# Reading the interface of a minibinder against FlhE

The starting design is a 77-residue minibinder that lays one strand alongside a strand of its target and rests a helix on the neighbouring surface. The target is the flagellar protein FlhE from an unclassified Escherichia. All structures and changes in binding described here are computed, and none has been checked by experiment.

Target sequence: MKAIKTALLLLTLHSSLCLASAGSWSQQSSGGTLTTGEELLVGRVLHAPITVPHNAPVKYITWKINLLTPAPQGLEINLCSTTWCQPLPALAGHLAPARHLSAGGVFHFIYNVRYKGQLIPAMTVVKNQLTIGYGSQS

Starting binder: GFEVQRLSDGVFRVRGIGVTDDSDPAEVPRALLRDLRRAVRESDDDDEDPEEQLRDVYSALNSLLLQLLWRARRRRQ

Computed backbone of the complex, before any changes:
Amino acid sequence: MKAIKTALLLLTLHSSLCLASAGSWSQQSSGGTLTTGEELLVGRVLHAPITVPHNAPVKYITWKINLLTPAPQGLEINLCSTTWCQPLPALAGHLAPARHLSAGGVFHFIYNVRYKGQLIPAMTVVKNQLTIGYGSQS
Amino acid sequence: GFEVQRLSDGVFRVRGIGVTDDSDPAEVPRALLRDLRRAVRESDDDDEDPEEQLRDVYSALNSLLLQLLWRARRRRQ
């Protein structure tokens, strides 16, 4: 009698662990080339895995961007989702966002250079890498 | 309108974002969508999945519009 009730309780506890969980995901994509300042370069879309809860809160963003040549002065980097954009202060880094950002869905790196004129050399983004750590949906 | 070039699958270069649009605020999304779709149609790649190309256009459009909103907000501060 007692052993059967204990086993049933353990089974119910295992079922509740499937509702929401913390985790992380990583993706990378190709970039492109900017030849002129004041233009936007939209990198190829990055997809959160379908298993990531769409509204799970981002706990941290880790990124690395590989350029072919040294970064030009005035480079601006933004990571954009469907509902938010996050400025990134360097070619590589780790940050905890100050507000709720959704960890699911689709993402783009967007680049521009605050400089009127031709970029010499042109800026080529060889690869952009993204890791999103996320918490449980509350 | 915007000058949009498709560089590869889902990768776009967009000129004109820093220029003040003088007219209807609803025209910016329509113009950007039109120019993104034109850039995809003008690319020399006949083997691509049309549904994936359309998803790439709308994903890029959404991110670009968010960038425009963030830039406009910063200018007003």
């Amino acid at each position: 009698m007692k052993a059967i009730k204990t086993a049933l309780l353990l089974l119910t506890l295992h079922s509740s662990l499937c509702l929401a969980s913390a985790g992380s995901w990583s993706q990378q994509s190709s970039g492109g080339t900017l030849t002129t300042g004041e233009e936007l370069l939209v990198g190829r879309v990055l997809h959160a895995p379908i298993t990531v809860p769409h509204n799970a809160p981002v706990k941290y963003i880790t990124w690395k961007i590989n350029l072919l040549t040294p970064a030009p002065q005035g480079l601006e980097i933004n990571l954009c989702s469907t509902t938010w954009c996050q400025p990134l202060p360097a070619l590589a880094g780790h940050l905890a966002p100050a507000r709720h950002l959704s960890a699911g869905g689709v993402f783009h790196f967007i680049y521009n250079v605050r400089y009127k004129g031709q970029l010499i050399p042109a800026m080529t983004v060889v690869k952009n890498q993204l890791t999103i750590g996320y918490g449980s949906q509350s | 309108g915007f000058e949009v070039q498709r560089l590869s699958d889902g990768v776009f270069r967009v000129r004109g974002i820093g220029v003040t649009d003088d007219s209807d605020p609803a025209e910016v999304p329509r113009a950007l969508l039109r120019d993104l779709r034109r850039a995809v149609r003008e690319s020399d790649d006949d083997d691509e999945d049309p549904e994936e190309q359309l998803r790439d256009v709308y994903s890029a459009l959404n991110s670009l519009l968010l960038q425009l909103l963030w830039r406009a907000r910063r200018r007003r501060q």

On the binder's second strand, Phe12 and Val14 form backbone hydrogen bonds with target Val42 and Leu40. Its third helix lies against target Asn78, His108, Ile110 and the loop from Thr82 to Trp84. Each mutant is made from, and compared with, the best design so far, called the template.

## 1. R13E

True or false: with R13E, the binder is no longer predicted to bind FlhE as well as the template does.

True, it is predicted to bind far less well. Binder Arg13 forms a salt bridge with target Glu39, rests against Leu34 and hydrogen-bonds to the Thr33 backbone. The mutant cannot be placed reliably on the target, plausibly because glutamate turns attraction to Glu39 into repulsion. Arg13 stays.

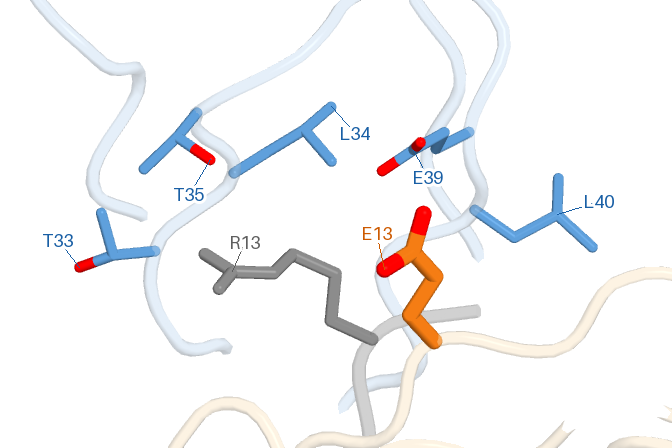
R13E beside target Thr33, Leu34 and Glu39, with the old side chain gray, the new one orange and target residues blue. Only one of the repeated predictions is pictured each time, with dashes for its possible hydrogen bonds; the text counts only contacts that most of the models share.

## 2. D9P

If we make D9P, do we lose predicted affinity?

No, the model says we gain it. Asp9, in a binder loop, forms a salt bridge with target Arg44, whereas proline only grazes that residue. The contacts do not explain the gain, though proline may stiffen the turn leading into the second strand. This mutant becomes the template.

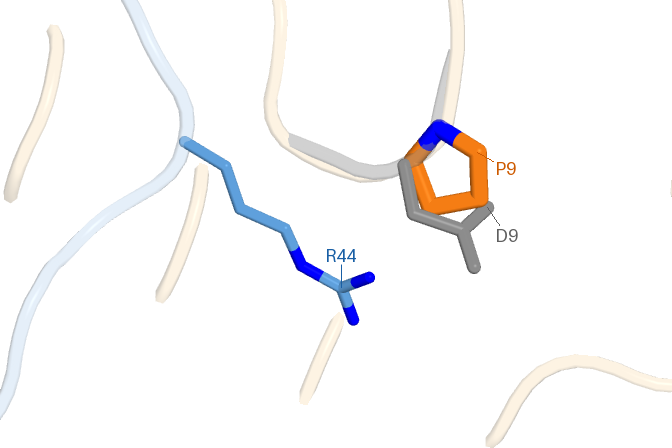
D9P shown with target Arg44.

## 3. F12L

True or false: relative to the template, F12L would be expected to favor binding.

False; it is expected to disfavor binding strongly. Binder Phe12 pairs with target Val42 through its backbone, which leucine could also do, yet the mutant has no dependable docked position. The aromatic ring may help hold the binder's own strand in shape. Phe12 is retained.

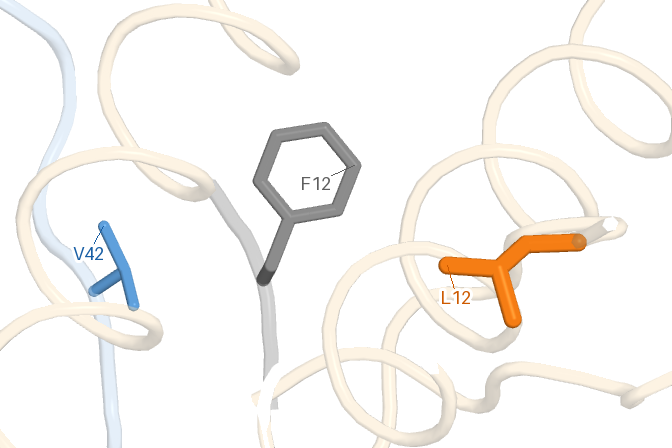
F12L with target Val42, the mutant overlaid on the template's pose.

## 4. L7P/R71E

After L7P/R71E, does the modelled binder hold FlhE more or less avidly?

Apparently neither; predicted binding looks about the same. Binder Leu7 only brushes target Gly32, Thr33 and Leu41, as binder Arg71 does Leu40, Glu76 and Asn112. Neither replacement keeps a lasting contact. Elsewhere, binder Arg15 and Glu52 lose salt bridges while Arg13 gains a hydrogen bond to the target Thr33 backbone. The template is unchanged.

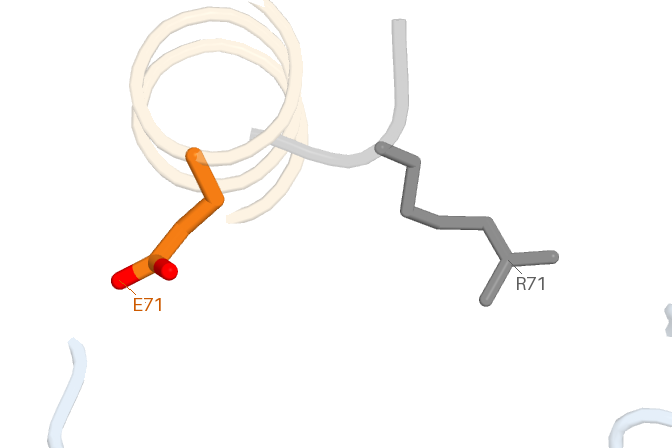
R71E with the template overlaid on the mutant's pose and no target residue near enough to draw.

## 5. E52R/N62T

Is the E52R/N62T mutant predicted to bind less well than the template?

Yes, far less well in the model. On the third helix, position 52 trades a salt bridge with target Arg44 for a hydrogen bond to His47, and position 62 loses its packing and hydrogen bond with target Thr82. The binder shifts, and its Ser59 leaves target His108. Charge reversal near Arg44 may contribute, but the mutations are not tested separately. Neither is kept.

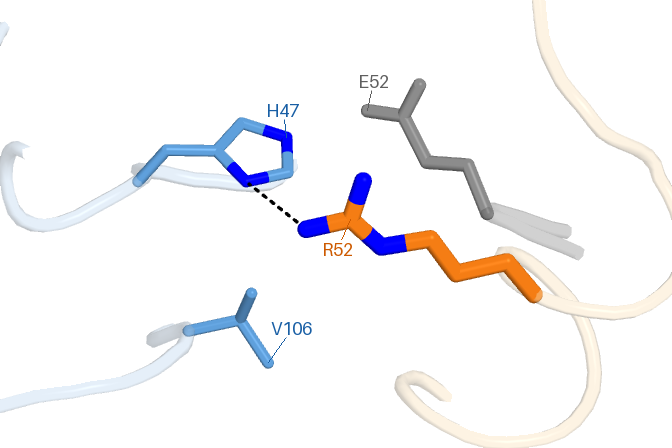
E52R with target His47 and Val106, the template overlaid on the mutant's pose.

## 6. R71P

Is it true, as a colleague thinks, that the R71P mutant is predicted to bind more poorly than the template?

No, computed binding is comparable. The faint contacts of binder Arg71 disappear and the binder moves, perhaps because proline distorts helices. Its Glu52 loses the salt bridge to target Arg44 and its Ser59 the hydrogen bond to His108, but new packing against target Val106, Thr82 and His108 may compensate. The template stands.

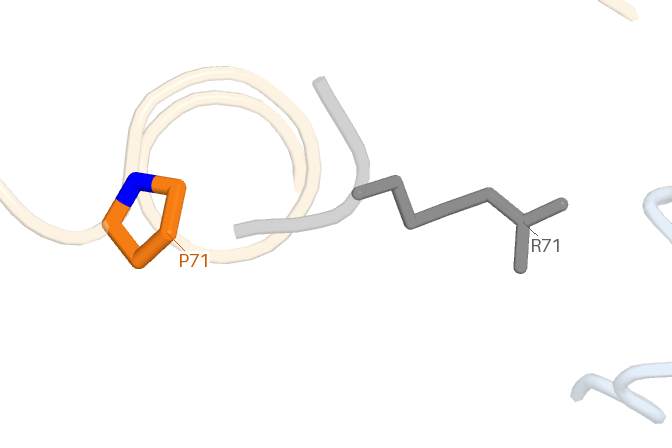
R71P with the template superimposed on the mutant's pose and no target residue within drawing range.

## 7. S8F/R74M

True or false: with S8F/R74M, predicted binding falls short of the template's.

True, and the predicted drop is large. Binder position 8 merely skims the target, at Gly31 before and Gly32 after. Binder Arg74 forms a salt bridge with target Glu76, despite the like charge of nearby Arg114, while methionine finds no stable partner. Losing that bridge is a plausible cause, though Phe8 may share the blame. Both mutations are dropped.

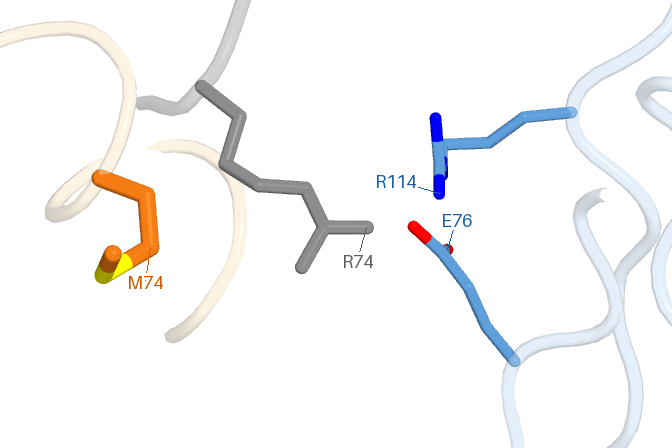
R74M shown with target Glu76 and Arg114.

## 8. L64V/Q67Y

If we make L64V/Q67Y, does computed affinity fall?

No, it is predicted to rise. Binder Val64 keeps leucine's contact with target Val42 but gives up Leu40. Binder Tyr67 picks up Leu40 and, like the glutamine before it, lies against target Asn78, Cys80 and Ile110, though no longer Cys85. The ring may cover this largely nonpolar patch better while the smaller valine makes room, but neither mutation can be credited alone. Both enter the template.

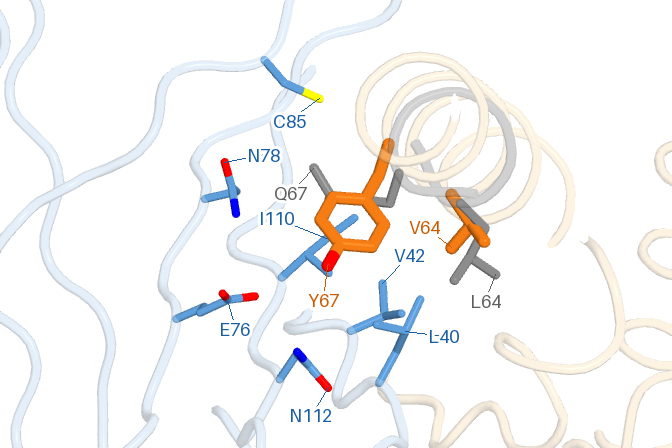
L64V/Q67Y with target Leu40, Val42, Asn78 and Ile110.

## 9. V11W

True or false: compared with the template, V11W would favor binding in the model.

False; modelled binding is much weaker. Binder Val11 sits against target Gly31 and Arg44. Tryptophan also reaches Ser29, Leu41, Tyr111 and Val125, among others, and hydrogen-bonds to the Ser30 backbone, while binder Arg13 comes away from target Leu34. The added contacts may reflect crowding, and valine generally suits a strand well. Val11 stays.

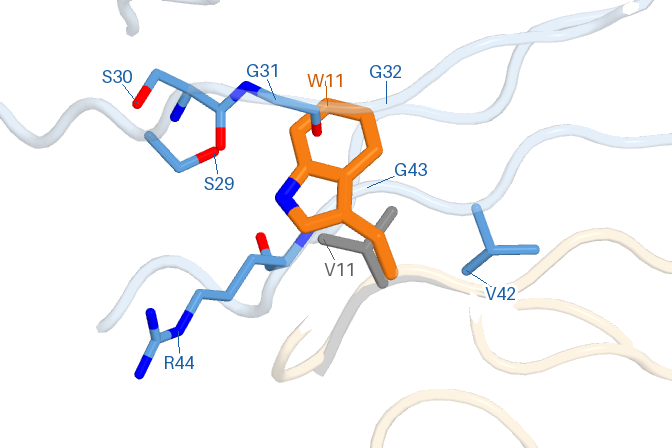
V11W with target Ser29 through Gly32 and Val42 through Arg44.

## 10. E42D

After E42D, is the binder expected to bind more or less avidly?

Neither, it seems; expected binding is essentially unchanged. Position 42 lies on the binder's second helix, where neither glutamate nor the shorter aspartate engages the target consistently, and the charge is conserved. The mutation is not carried forward.

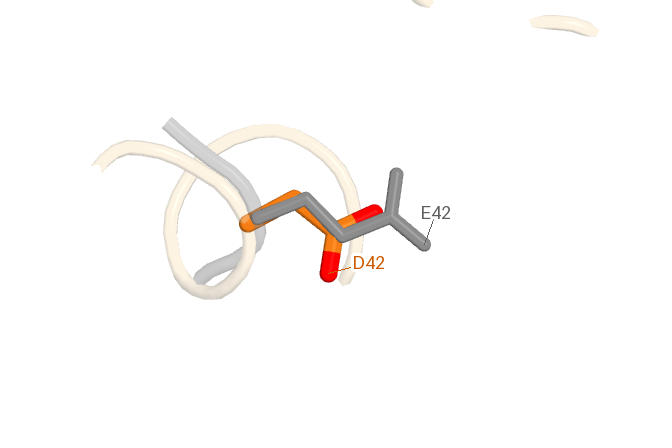
E42D, with no target residue close enough to show.

## 11. F12L

Made on the current template, is the F12L mutant predicted to bind less well?

Yes, the prediction is far weaker binding. This time the backbone hydrogen bond to target Val42 survives, but binder Arg13 loses its packing with target Leu34, and binder Ile17 with Leu40. These indirect losses fit the idea that phenylalanine helps position the binding strand. The template keeps Phe12.

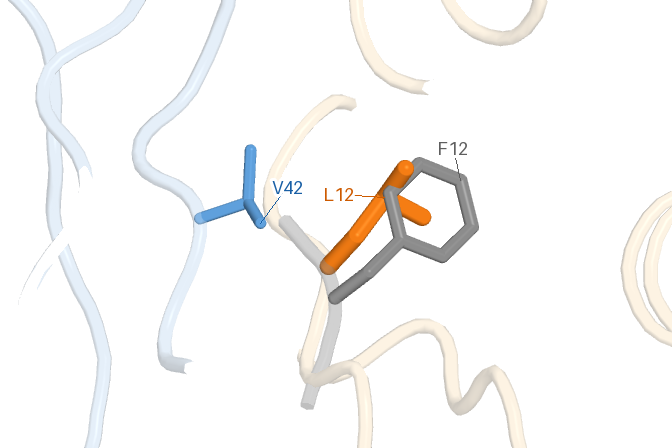
F12L shown with target Val42.

## 12. L7F/L66Y

A colleague expects the L7F/L66Y mutant to bind more poorly than the template. Do the predictions agree?

No, predicted binding is comparable. Binder Phe7 settles against target Gly32 and Thr33, which leucine only brushes. Binder Tyr66 keeps leucine's contacts from target Thr82 to Cys85 and adds a hydrogen bond to the Thr83 backbone. Losses elsewhere, including the salt bridge from binder Arg15 to target Glu39, may cancel these gains. Neither mutation is adopted.

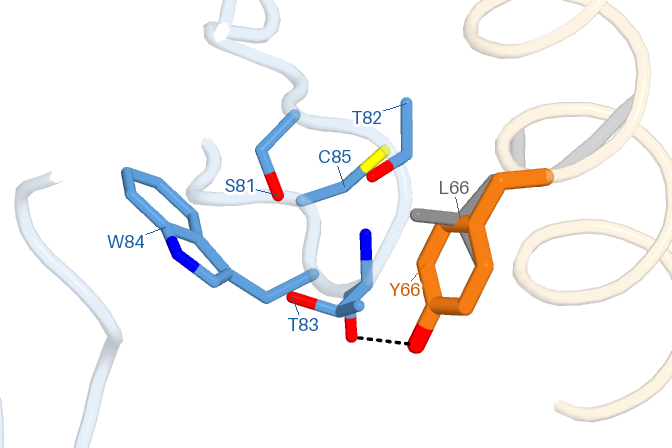
L66Y beside target Ser81 through Cys85.

## 13. I17V

True or false: with I17V, the binder no longer matches the template in computed affinity.

False; it is computed to bind about as well. Ile17, on the binder's first helix, lies against target Glu38, Glu39 and Leu40, and the shorter valine maintains none of these contacts. That packing may be worth little, or be offset as binder Arg13 closes on Glu39. Ile17 remains.

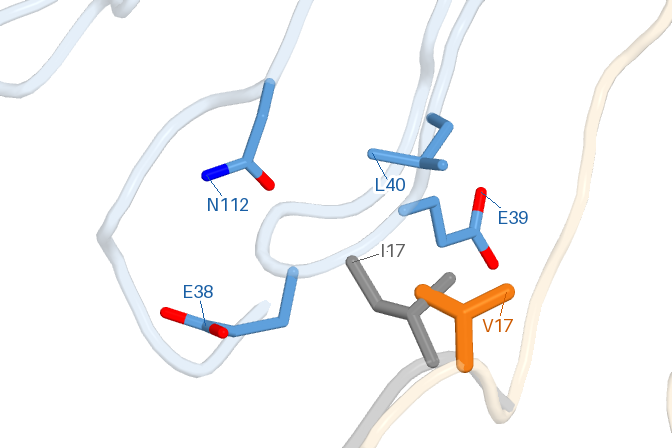
I17V with target Glu38, Glu39 and Leu40.

## 14. L66A/L69R

If we make L66A/L69R, should we expect to lose affinity?

No, we are predicted to gain it. Alanine at binder position 66 only skims the stretch from target Thr82 to Cys85 that leucine covers. Binder Leu69 has no regular partner, but arginine reaches the Thr82 backbone with a hydrogen bond. Binder Arg74 also regains its salt bridge to target Glu76, lost with L64V/Q67Y. Polar contacts may outweigh the lost packing, though the credit belongs to the pair. Both mutations join the template.

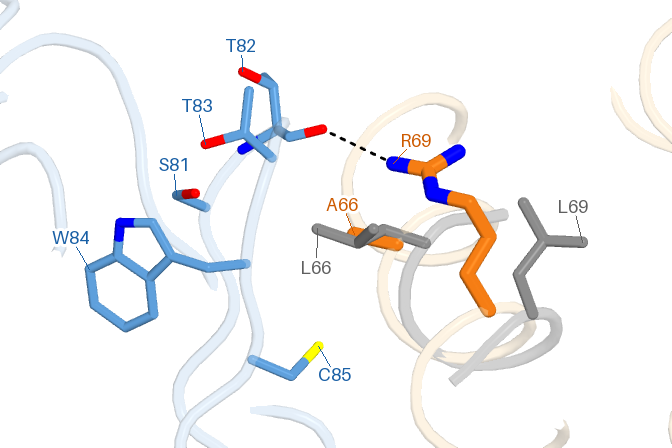
L66A/L69R beside target Ser81 through Cys85.

## 15. F12R/A66M

True or false: relative to the template, F12R/A66M is predicted to favor binding.

False; it is predicted to weaken binding greatly. Binder Met66 restores packing against target Thr82, Thr83 and Trp84, but binder Arg12 loses the backbone pairing with Val42 and brings positive charge near target Arg44. The binder shifts, and its Pro9 and Val11 leave Arg44. Given the F12L results, position 12 is the likelier cause. Both mutations are discarded.

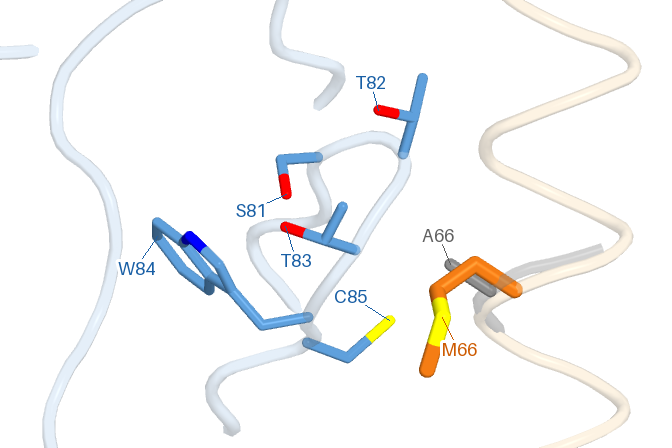
A66M beside target Ser81 through Cys85.

## 16. P9E/R69K

After P9E/R69K, is modelled binding more or less avid?

Much less avid, the model suggests. Binder Glu9 forms a salt bridge with target Arg44 in place of the backbone hydrogen bond that Pro9 makes in this template, and binder Glu52 loses its own bridge to Arg44. Binder Lys69 fails to keep arginine's hydrogen bond to target Thr82. A looser turn, competition for Arg44 or lysine's shorter reach could each contribute. Neither mutation is kept.

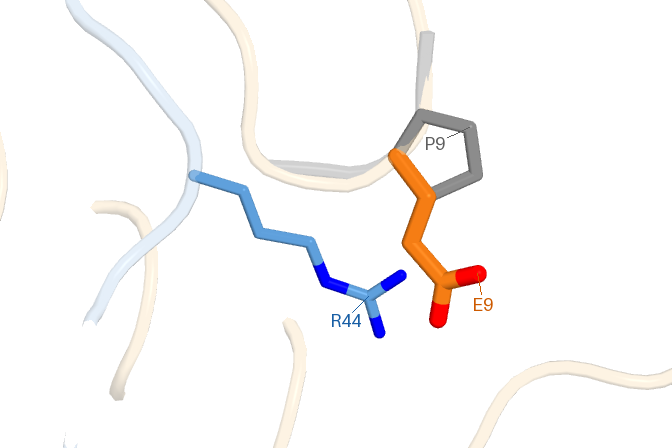
P9E shown with target Arg44.

## The final design and what FlhE asks of a binder

The best design is mutant 14, which carries D9P/L64V/Q67Y/L66A/L69R. It is predicted to bind far better than the start, and its interface is modelled with confidence.

Final binder: GFEVQRLSPGVFRVRGIGVTDDSDPAEVPRALLRDLRRAVRESDDDDEDPEEQLRDVYSALNSVLAYLRWRARRRRQ

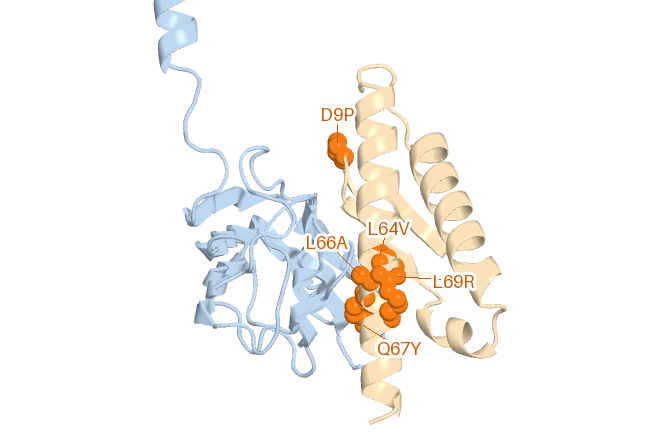
The final complex, with FlhE pale blue, the binder pale orange and side chains that differ from the start as orange spheres.

The predictions favor a binder strand paired with target Leu40 and Val42, carrying a compact valine at 11, phenylalanine at 12 and a positive arginine at 13 facing target Glu39. In the preceding loop they prefer proline at 9 to an acidic residue, even one that bridges to target Arg44.

On the third helix, they favor aromatic Tyr67 over target Leu40 and Ile110 together with Val64, and small Ala66 together with an Arg69 that reaches the target Thr82 backbone. Binder Glu52 and Arg74 complement target Arg44 and Glu76, although some mutants lose these bridges without a net penalty. Binder positions 7, 17, 42 and 71 tolerate the substitutions tried.

The predictions argue against negative charge at binder position 13, leucine or arginine at 12, and a bulky tryptophan at 11, however much of the target it touches.